Client: A lone arginine stands out among the many leucines, valines and alanines at this site on a SurA N-terminal domain-containing protein from an Actinomycetota bacterium. The target sequence is: MKRWIPLVAAAGLALAACGPTLSGSAAVVGEQRLTDSELAETTTQLTEQLGIPESAQVSQAVLSRWIVAELVDEMASRKGVAVTKGDVDAAVAQEVERAGGQEALEQGALQAGVLPDAIPEVVRTTLLVEALSKGTITGDDPTGQTGLLTQIQQLSDEISPQVSPRFGTWDPAQLSVGALPDDLSTPAGAEEALVGLPPQQ

The starting binder, an 82-residue miniprotein, is: SSPELKRLIREFKELMKFVAENINKMTLEELKEYMRKLLELRREIQEEAAKEDDEDANEVAKALIWFQFFYQKYIFVIAQRQ

A model of the two together, with the target as the first chain:
């Protein structure tokens, strides 16, 4: 999803309530934008390949991933943190082996809402988050002593990701577009059942 | 940082891993229950992190970002089962 923004002030056009046709943007993060056509192409391919209906939740999940990836990219750029294509290719190869082959990796990715062509981008974002969380690639924290969580939130406040209102609002605290799923309103009584599961030490 | 925050982060990451590894064997109701627990853990982590300095802030940020990837997986799995 790396893209130059050659087009004029998309944010201004998106704010014109009478003209969100410019509006060709589903979201904007700094100089990067995801067009309505790109979002629709992604959601249509995902839902078609998975055999599920299109929905607002699918669109919100795709947008949320895209915005996070763009914020991570910008933070990595500001900190001088980079991963190479070789690093990404090696990490993808490791995931192929873990999955038991390329086809198995692609099927698992589809189930997670990741088109096969997007696998390298998701891996790259993961590698950047790992590097940013450790601070070891550069040895520097150009924002001083502030931790990564605060830095991501400050970057989000500075950049102000814009989302077309029909999808909801970007929530930097939850790193998501829109509300969490309604089907999670099931009563809380199952918490005791979960207490017995987790400890994997 | 507090031992409570470290415990919450570990529990959160371990539960996400457990669900991801077993997701195809779980019923829809089990998945919803695990997601509810993950959302509660996320809330508790955010509350504990607000009390602490930045020692664990990188681990909190990483856990929240990986939860976003897990949440995307959950959404698509739920949609496939409807």
């Amino acid at each position: 999803m790396k893209r130059w923004i050659p087009l004029v002030a998309a944010a201004g056009l998106a704010l014109a309530a009478c003209g969100p046709t410019l509006s060709g943007s589903a979201a904007v993060v700094g100089e990067q934008r995801l067009t309505d056509s790109e979002l629709a192409e992604t959601t249509t391919q995902l839902t078609e390949q998975l055999g599920i209906p299109e929905s607002a939740q699918v669109s919100q999940a795709v947008l949320s991933r895209w915005i996070v990836a763009e914020l991570v990219d910008e933070m990595a750029s500001r900190k001088g943190v980079a991963v190479t294509k070789g690093d990404v290719d090696a990490a993808v190869a490791q995931e192929v082996e873990r999955a038991g082959g390329q086809e198995a990796l692609e099927q698992g990715a589809l189930q997670a809402g990741v088109l096969p062509d997007a696998i390298p981008e998701v891996v790259r974002t993961t590698l950047l988050v790992e590097a940013l969380s450790k601070g070891t690639i550069t040895g520097d924290d150009p924002t001083g002593q502030t931790g990564l969580l605060t830095q991501i939130q400050q970057l989000s406040d500075e950049i102000s990701p814009q989302v077309s209102p029909r999808f909801g609002t970007w929530d930097p605290a939850q790193l998501s577009v829109g509300a969490l799923p309604d089907d999670l309103s099931t009563p809380a009584g199952a918490e005791e059942a979960l207490v017995g599961l987790p400890p994997q030490q | 940082s507090s031992p409570e925050l470290k415990r919450l982060i570990r529990e959160f990451k371990e539960l996400m891993k457990f669900v991801a590894e077993n997701i195809n064997k779980m019923t829809l109701e089990e998945l919803k229950e695990y997601m509810r627990k993950l959302l509660e853990l996320r809330r508790e982590i955010q509350e504990e992190a607000a009390k602490e300095d930045d020692e664990d802030a990188n681990e909190v940020a990483k856990a929240l970002i990986w939860f976003q990837f897990f949440y995307q997986k959950y959404i698509f799995v739920i949609a496939q089962r409807q």

Consultant: Every structure and every effect on binding here comes from computation, not experiment. The starting binder has no reliable predicted placement on the target. Each candidate is built on the incumbent, the best design so far, and compared with it.

Client: If we swap in F76E, does the binder hold the target any differently?

Consultant: Yes, its predicted hold is weaker. The change replaces an aromatic ring on the binder's third helix with a negative charge. Neither version settles into a dependable pose, so contacts cannot explain the difference. F76 stays.

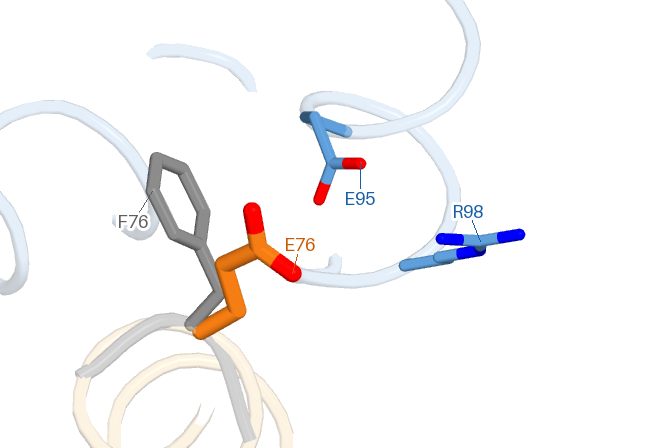
F76E near target E95 and R98, with the old binder laid onto the new pose, the old side chain gray, the new one orange and target residues blue. Only one of the repeated predictions is pictured each time, with dashes for its possible hydrogen bonds; the text follows the consensus of the predictions, so the two can differ.

Client: Is A57N bad news for binding?

Consultant: No, it is predicted to be very good news. The binder now has a defined pose. N57, on the third helix, rests against target G147 and L149 and hydrogen-bonds to the backbone of L149 and T150. Alanine's methyl group cannot make such bonds, so the amide probably fixes the binder in place. This candidate becomes the incumbent.

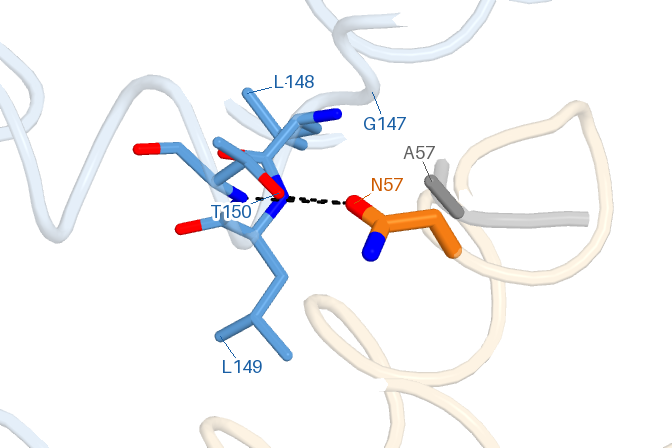
A57N with target G147, L148, L149 and T150.

Client: Would L15Y help or hurt the interaction?

Consultant: Neither, really, in the prediction. Position 15 is on the binder's first helix, and neither leucine nor tyrosine keeps steady contact with the target. L15 stays.

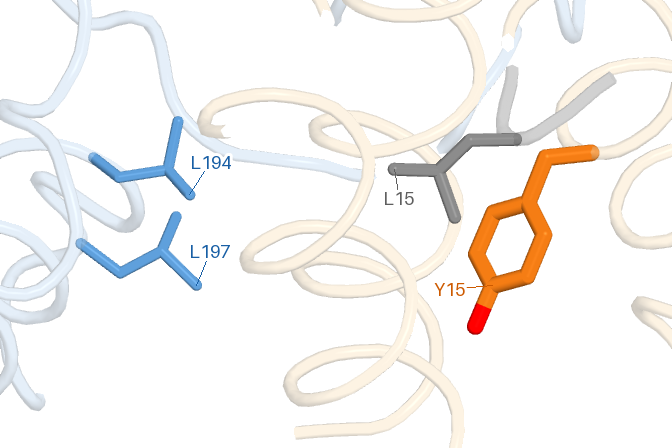
L15Y with target L194 and L197.

Client: Does N58R alter the binder's hold?

Consultant: Yes, the modelled hold is far weaker. N58, on the third helix, hydrogen-bonds to target T136 and the backbone of S133 and L148, while nestling against S133, I137 and L148. With arginine, the pose becomes uncertain. A long, charged side chain probably cannot reproduce the short amide's fit. N58 stays.

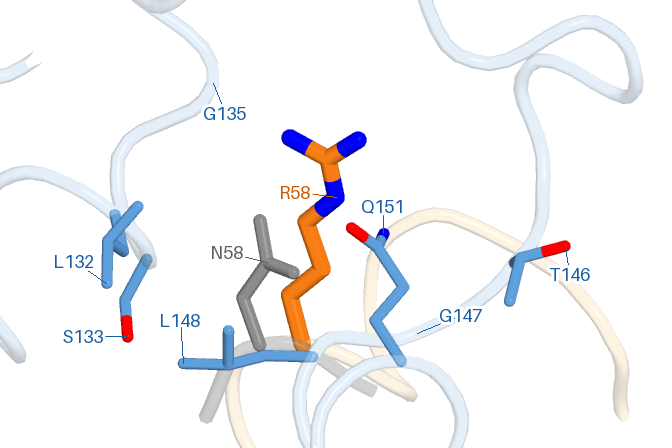
N58R with target residues including S133, G147 and L148.

Client: Is A61P/Q72R bad news?

Consultant: Yes, very bad news for predicted binding. On the third helix, binder A61 touches target L148 and L149, while binder Q72 hydrogen-bonds to target R65 and the backbone of target A61. The candidate has no dependable pose. Proline may disrupt the helix, and the new arginine may be repelled by R65, but the effects cannot be separated. Neither change is kept.

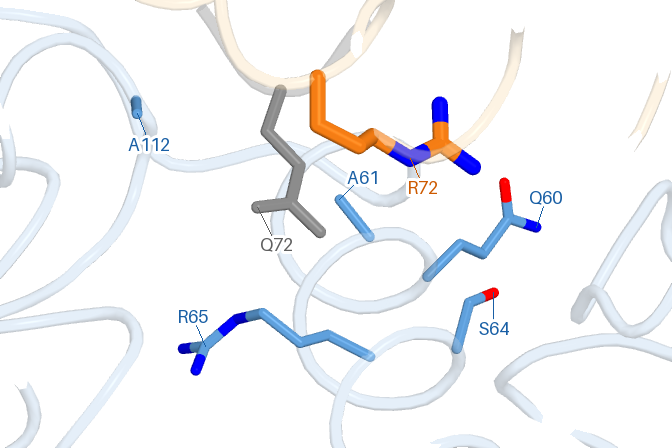
Q72R with target residues including A61, S64 and R65.

Client: Would E59Y help or hurt?

Consultant: It is expected to hurt greatly. E59, on the third helix, has no steady target contact, and tyrosine only grazes target I137. The pose shifts, however, and the binder's loop residue D53 loses its contact with target T146 and its hydrogen bonds to G147 and T150. The cost may therefore be indirect. E59 stays.

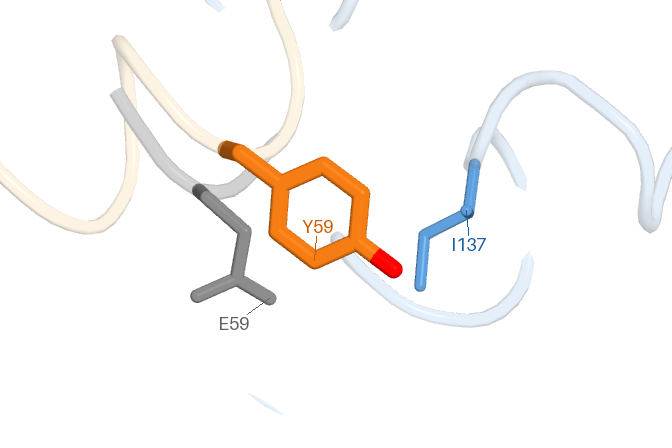
E59Y with target I137.

Client: With R36K, does the binder hold on any differently?

Consultant: Not really; the prediction is about the same. R36, on the second helix, only brushes target T186 and E191. Lysine keeps the charge but has no steady contact, and in the shifted pose binder R42 meets target L180. The incumbent stands.

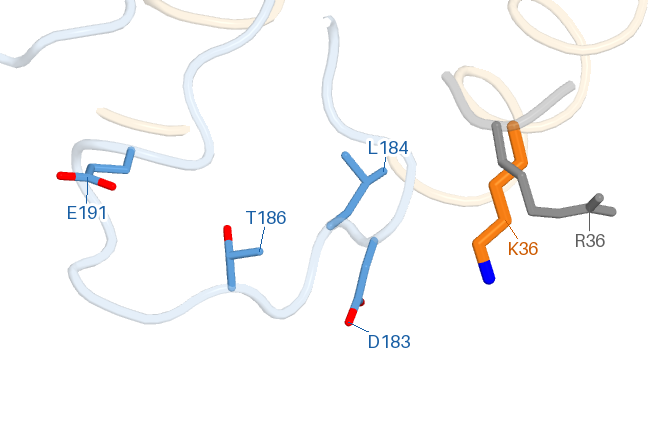
R36K with target D183, L184, T186 and E191.

Client: Is R10Y/Q72F bad news?

Consultant: No, predicted binding is far better. Binder position 10, on the first helix, has no steady target contact either way. At 72, glutamine's hydrogen bonds give way to a ring lying against target L46, L50, V58, A61, Q111, A112 and G113.

As the pose shifts, binder F69 reaches target A112 and binder K73 hydrogen-bonds to Q111, while binder F76 loses contact with V58, A112 and G113. Covering this largely nonpolar patch with F72 is a plausible explanation, though the change is not tested alone. Both changes enter the incumbent.

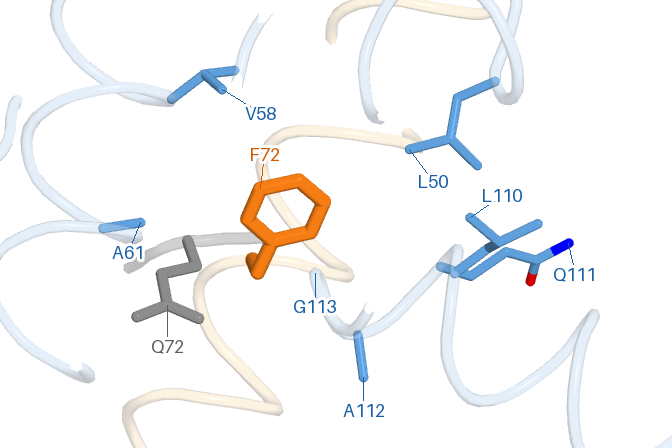
Q72F with target residues including L50, V58, A61 and A112.

Client: Would D53T/A61F help or hurt?

Consultant: Neither, as modelled. Binder alanine 61 reaches only target L148 and L149, whereas phenylalanine also meets V68, V72, V129, I152 and L175, a hydrophobic pocket. In the binder's loop, T53 has a backbone hydrogen bond with target G147 but lacks aspartate's contact with T146. The pose shifts, and binder N58 stops resting against L148. Gains and losses may cancel, and neither change is kept.

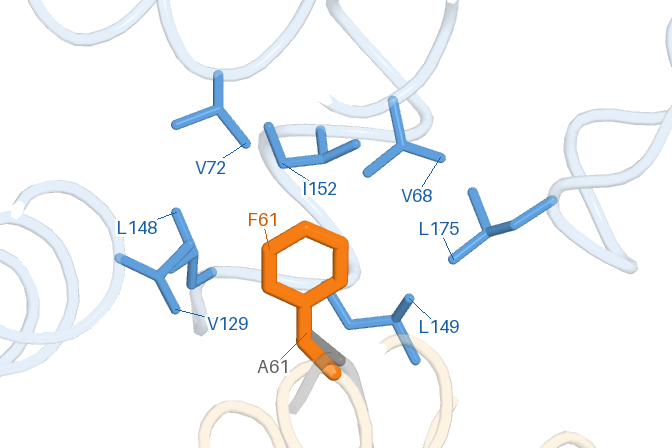
A61F with target V68, V72, V129, L148, L149, I152 and L175.

Client: Does N57L/N58H make a difference to the hold?

Consultant: Yes, the predicted hold is much weaker, with no reliable pose. Together, the binder's asparagines hydrogen-bond to the target backbone at S133 and from L148 to T150, and also to T136 and T150 themselves. Leucine's side chain cannot hydrogen-bond, and histidine has a different size and geometry, so the network probably fails. Both asparagines stay.

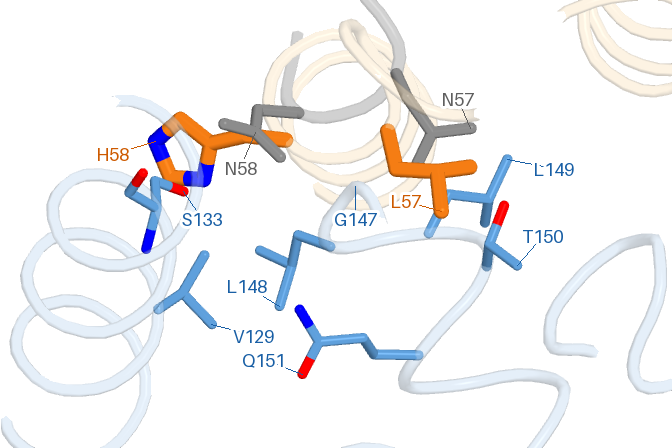
N57L/N58H, laid onto the earlier design's pose, with target residues including S133, L148, L149 and T150.

Client: Is R36K bad news on the present incumbent?

Consultant: No, the prediction is neither good nor bad. The pose shifts, but now neither residue has a steady target contact, which suggests this position contributes little. R36 stays.

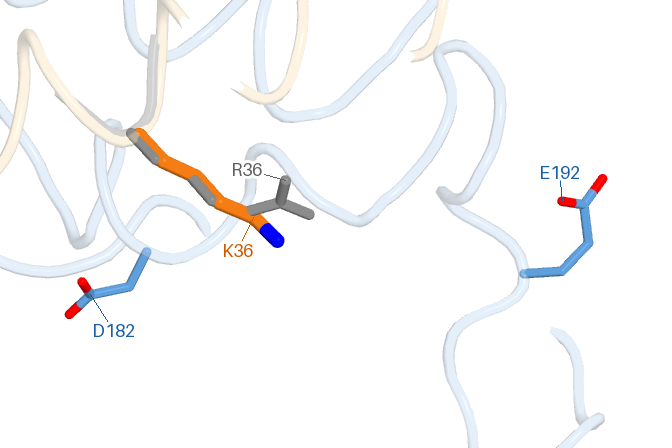
R36K with target D182 and E192.

Client: Would Q46Y/F72S help or hurt?

Consultant: It hurts badly in the prediction. Binder Q46, on the second helix, touches target A173 and hydrogen-bonds to Q174; tyrosine keeps only the A173 contact. Serine at binder position 72 hydrogen-bonds to target R65 and touches A112, but gives up the rest of the ring's patch.

In the shifted pose, binder K73 loses its bonds to target Q111. Binder F76 reaches V58 and G113, and binder Q80 bonds to the L50 backbone, apparently without compensating. Losing the ring may matter most, but Q46Y could share the blame. The incumbent stands.

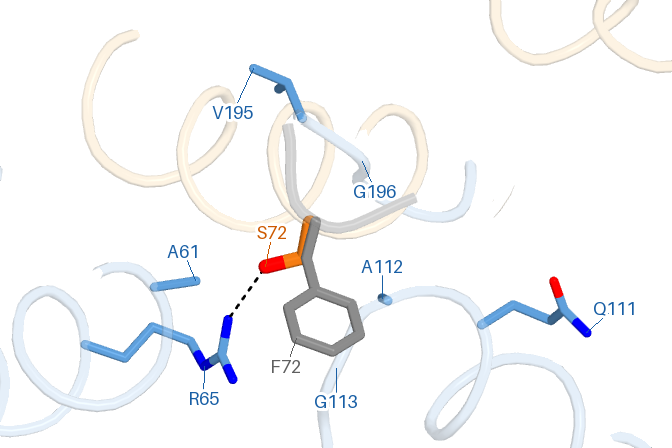
F72S with target residues including A61, R65, Q111 and A112.

Client: If we swap in N57A/F69I/F72Q/F76L, is the hold any different?

Consultant: Yes, it is computed to be far weaker, and the pose is uncertain. Binder N57 loses its amide, and the third helix loses three rings: F69 from against target R65, A112, V114 and V122, F72 from its patch, and F76 from against L50, I52 and Q111. Given the effect of A57N, reversing it could be enough, so the rings' share is unknown. None of these changes is kept.

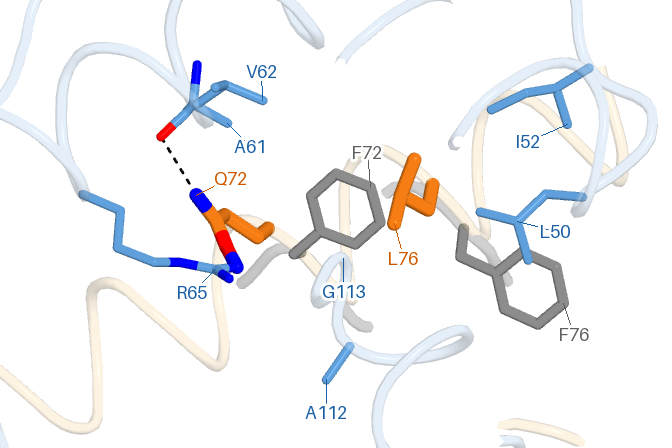
F72Q and F76L with target residues including L50, I52, R65 and A112.

Client: Is L39K/Q46I/A61F/W66R bad news?

Consultant: No, it is good news for predicted binding. On the second helix, binder L39 has no steady contact, while K39 lies along target L180 and P181 and hydrogen-bonds to their backbone. Binder I46 touches target Q174 without glutamine's hydrogen bond. Binder F61 again fills the hydrophobic pocket, and position 66, on the third helix, has no steady contact either way.

With the pose shifted, binder R42 trades packing against target Q174 for a bond to its backbone, binder Q68 meets target R65, and binder Y71 meets target A61. Binder N58 and L64 lose packing against L148 and L149, respectively. Since A61F brings no net gain alongside D53T, it cannot simply take the credit. All four changes enter the incumbent.

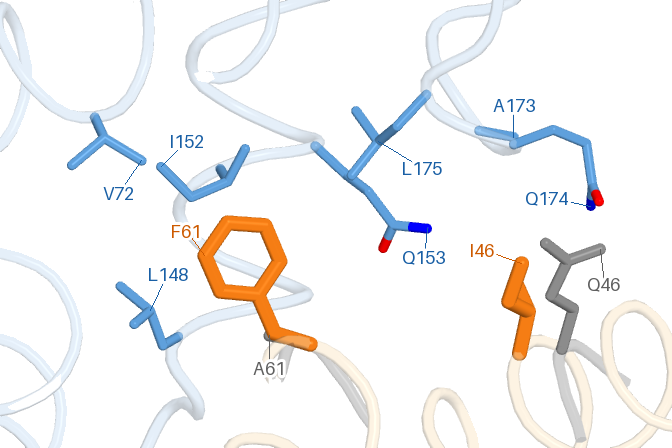
A61F and Q46I with target residues including V72, L148, I152, Q174 and L175.

Client: Would N57I/F61V/Y71L/K73I help or hurt?

Consultant: It is predicted to hurt severely, leaving no trustworthy pose. All four positions are on the third helix. I57 cannot make the amide's hydrogen bonds, V61 probably underfills the pocket, and L71 replaces a ring touching target A61 and L180. Binder K73 bonds to target Q111 through its backbone, which isoleucine could in principle also do. No single change is isolated, and the incumbent stands.

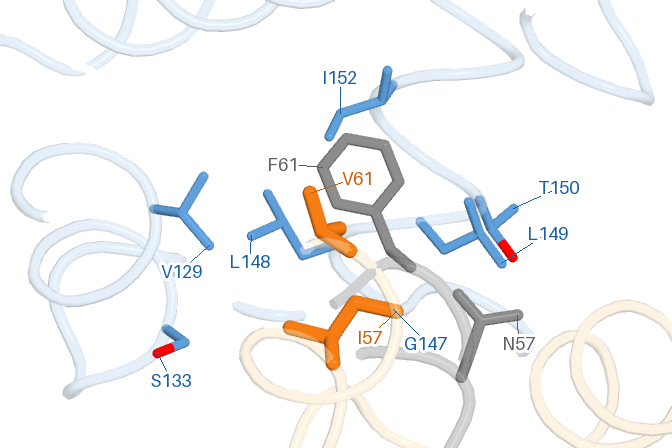
F61V and N57I with target residues including V129, L148, L149 and T150.

Client: Which design comes out best overall?

Consultant: The one carrying R10Y/L39K/Q46I/A57N/A61F/W66R/Q72F, which has a confident modelled interface and far better predicted binding than the start. Its sequence is: SSPELKRLIYEFKELMKFVAENINKMTLEELKEYMRKLKELRREIIEEAAKEDDEDNNEVFKALIRFQFFYFKYIFVIAQRQ

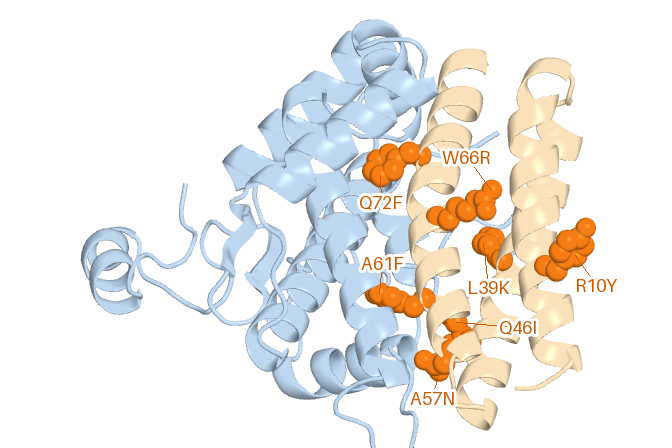
The final complex, with the target pale blue, the binder pale orange and side chains that differ from the start as orange spheres.

Client: What does this target want from a binder?

Consultant: The predictions favor a third helix that combines precise hydrogen bonding with broad nonpolar coverage. The clearest case is for asparagine at binder positions 57 and 58, whose short amides bond to the target backbone at S133 and L148 to T150.

The favored design also puts phenylalanine at 61, in the pocket around target V129, L148 and L175, and at 69, 72 and 76, across the surface around target L50, R65 and A112. Evidence for these rings comes mostly from combined changes. At the edges, binder K39 and R42 bond to target backbone, while binder K32 and K62 form salt bridges with target D183 and E130.

The predictions argue against replacing either asparagine, putting tyrosine at 59 or placing a negative charge at 76. Less certainly, they disfavor proline at 61 and serine or arginine at 72. The changes tried at 15 and 36 make little predicted difference.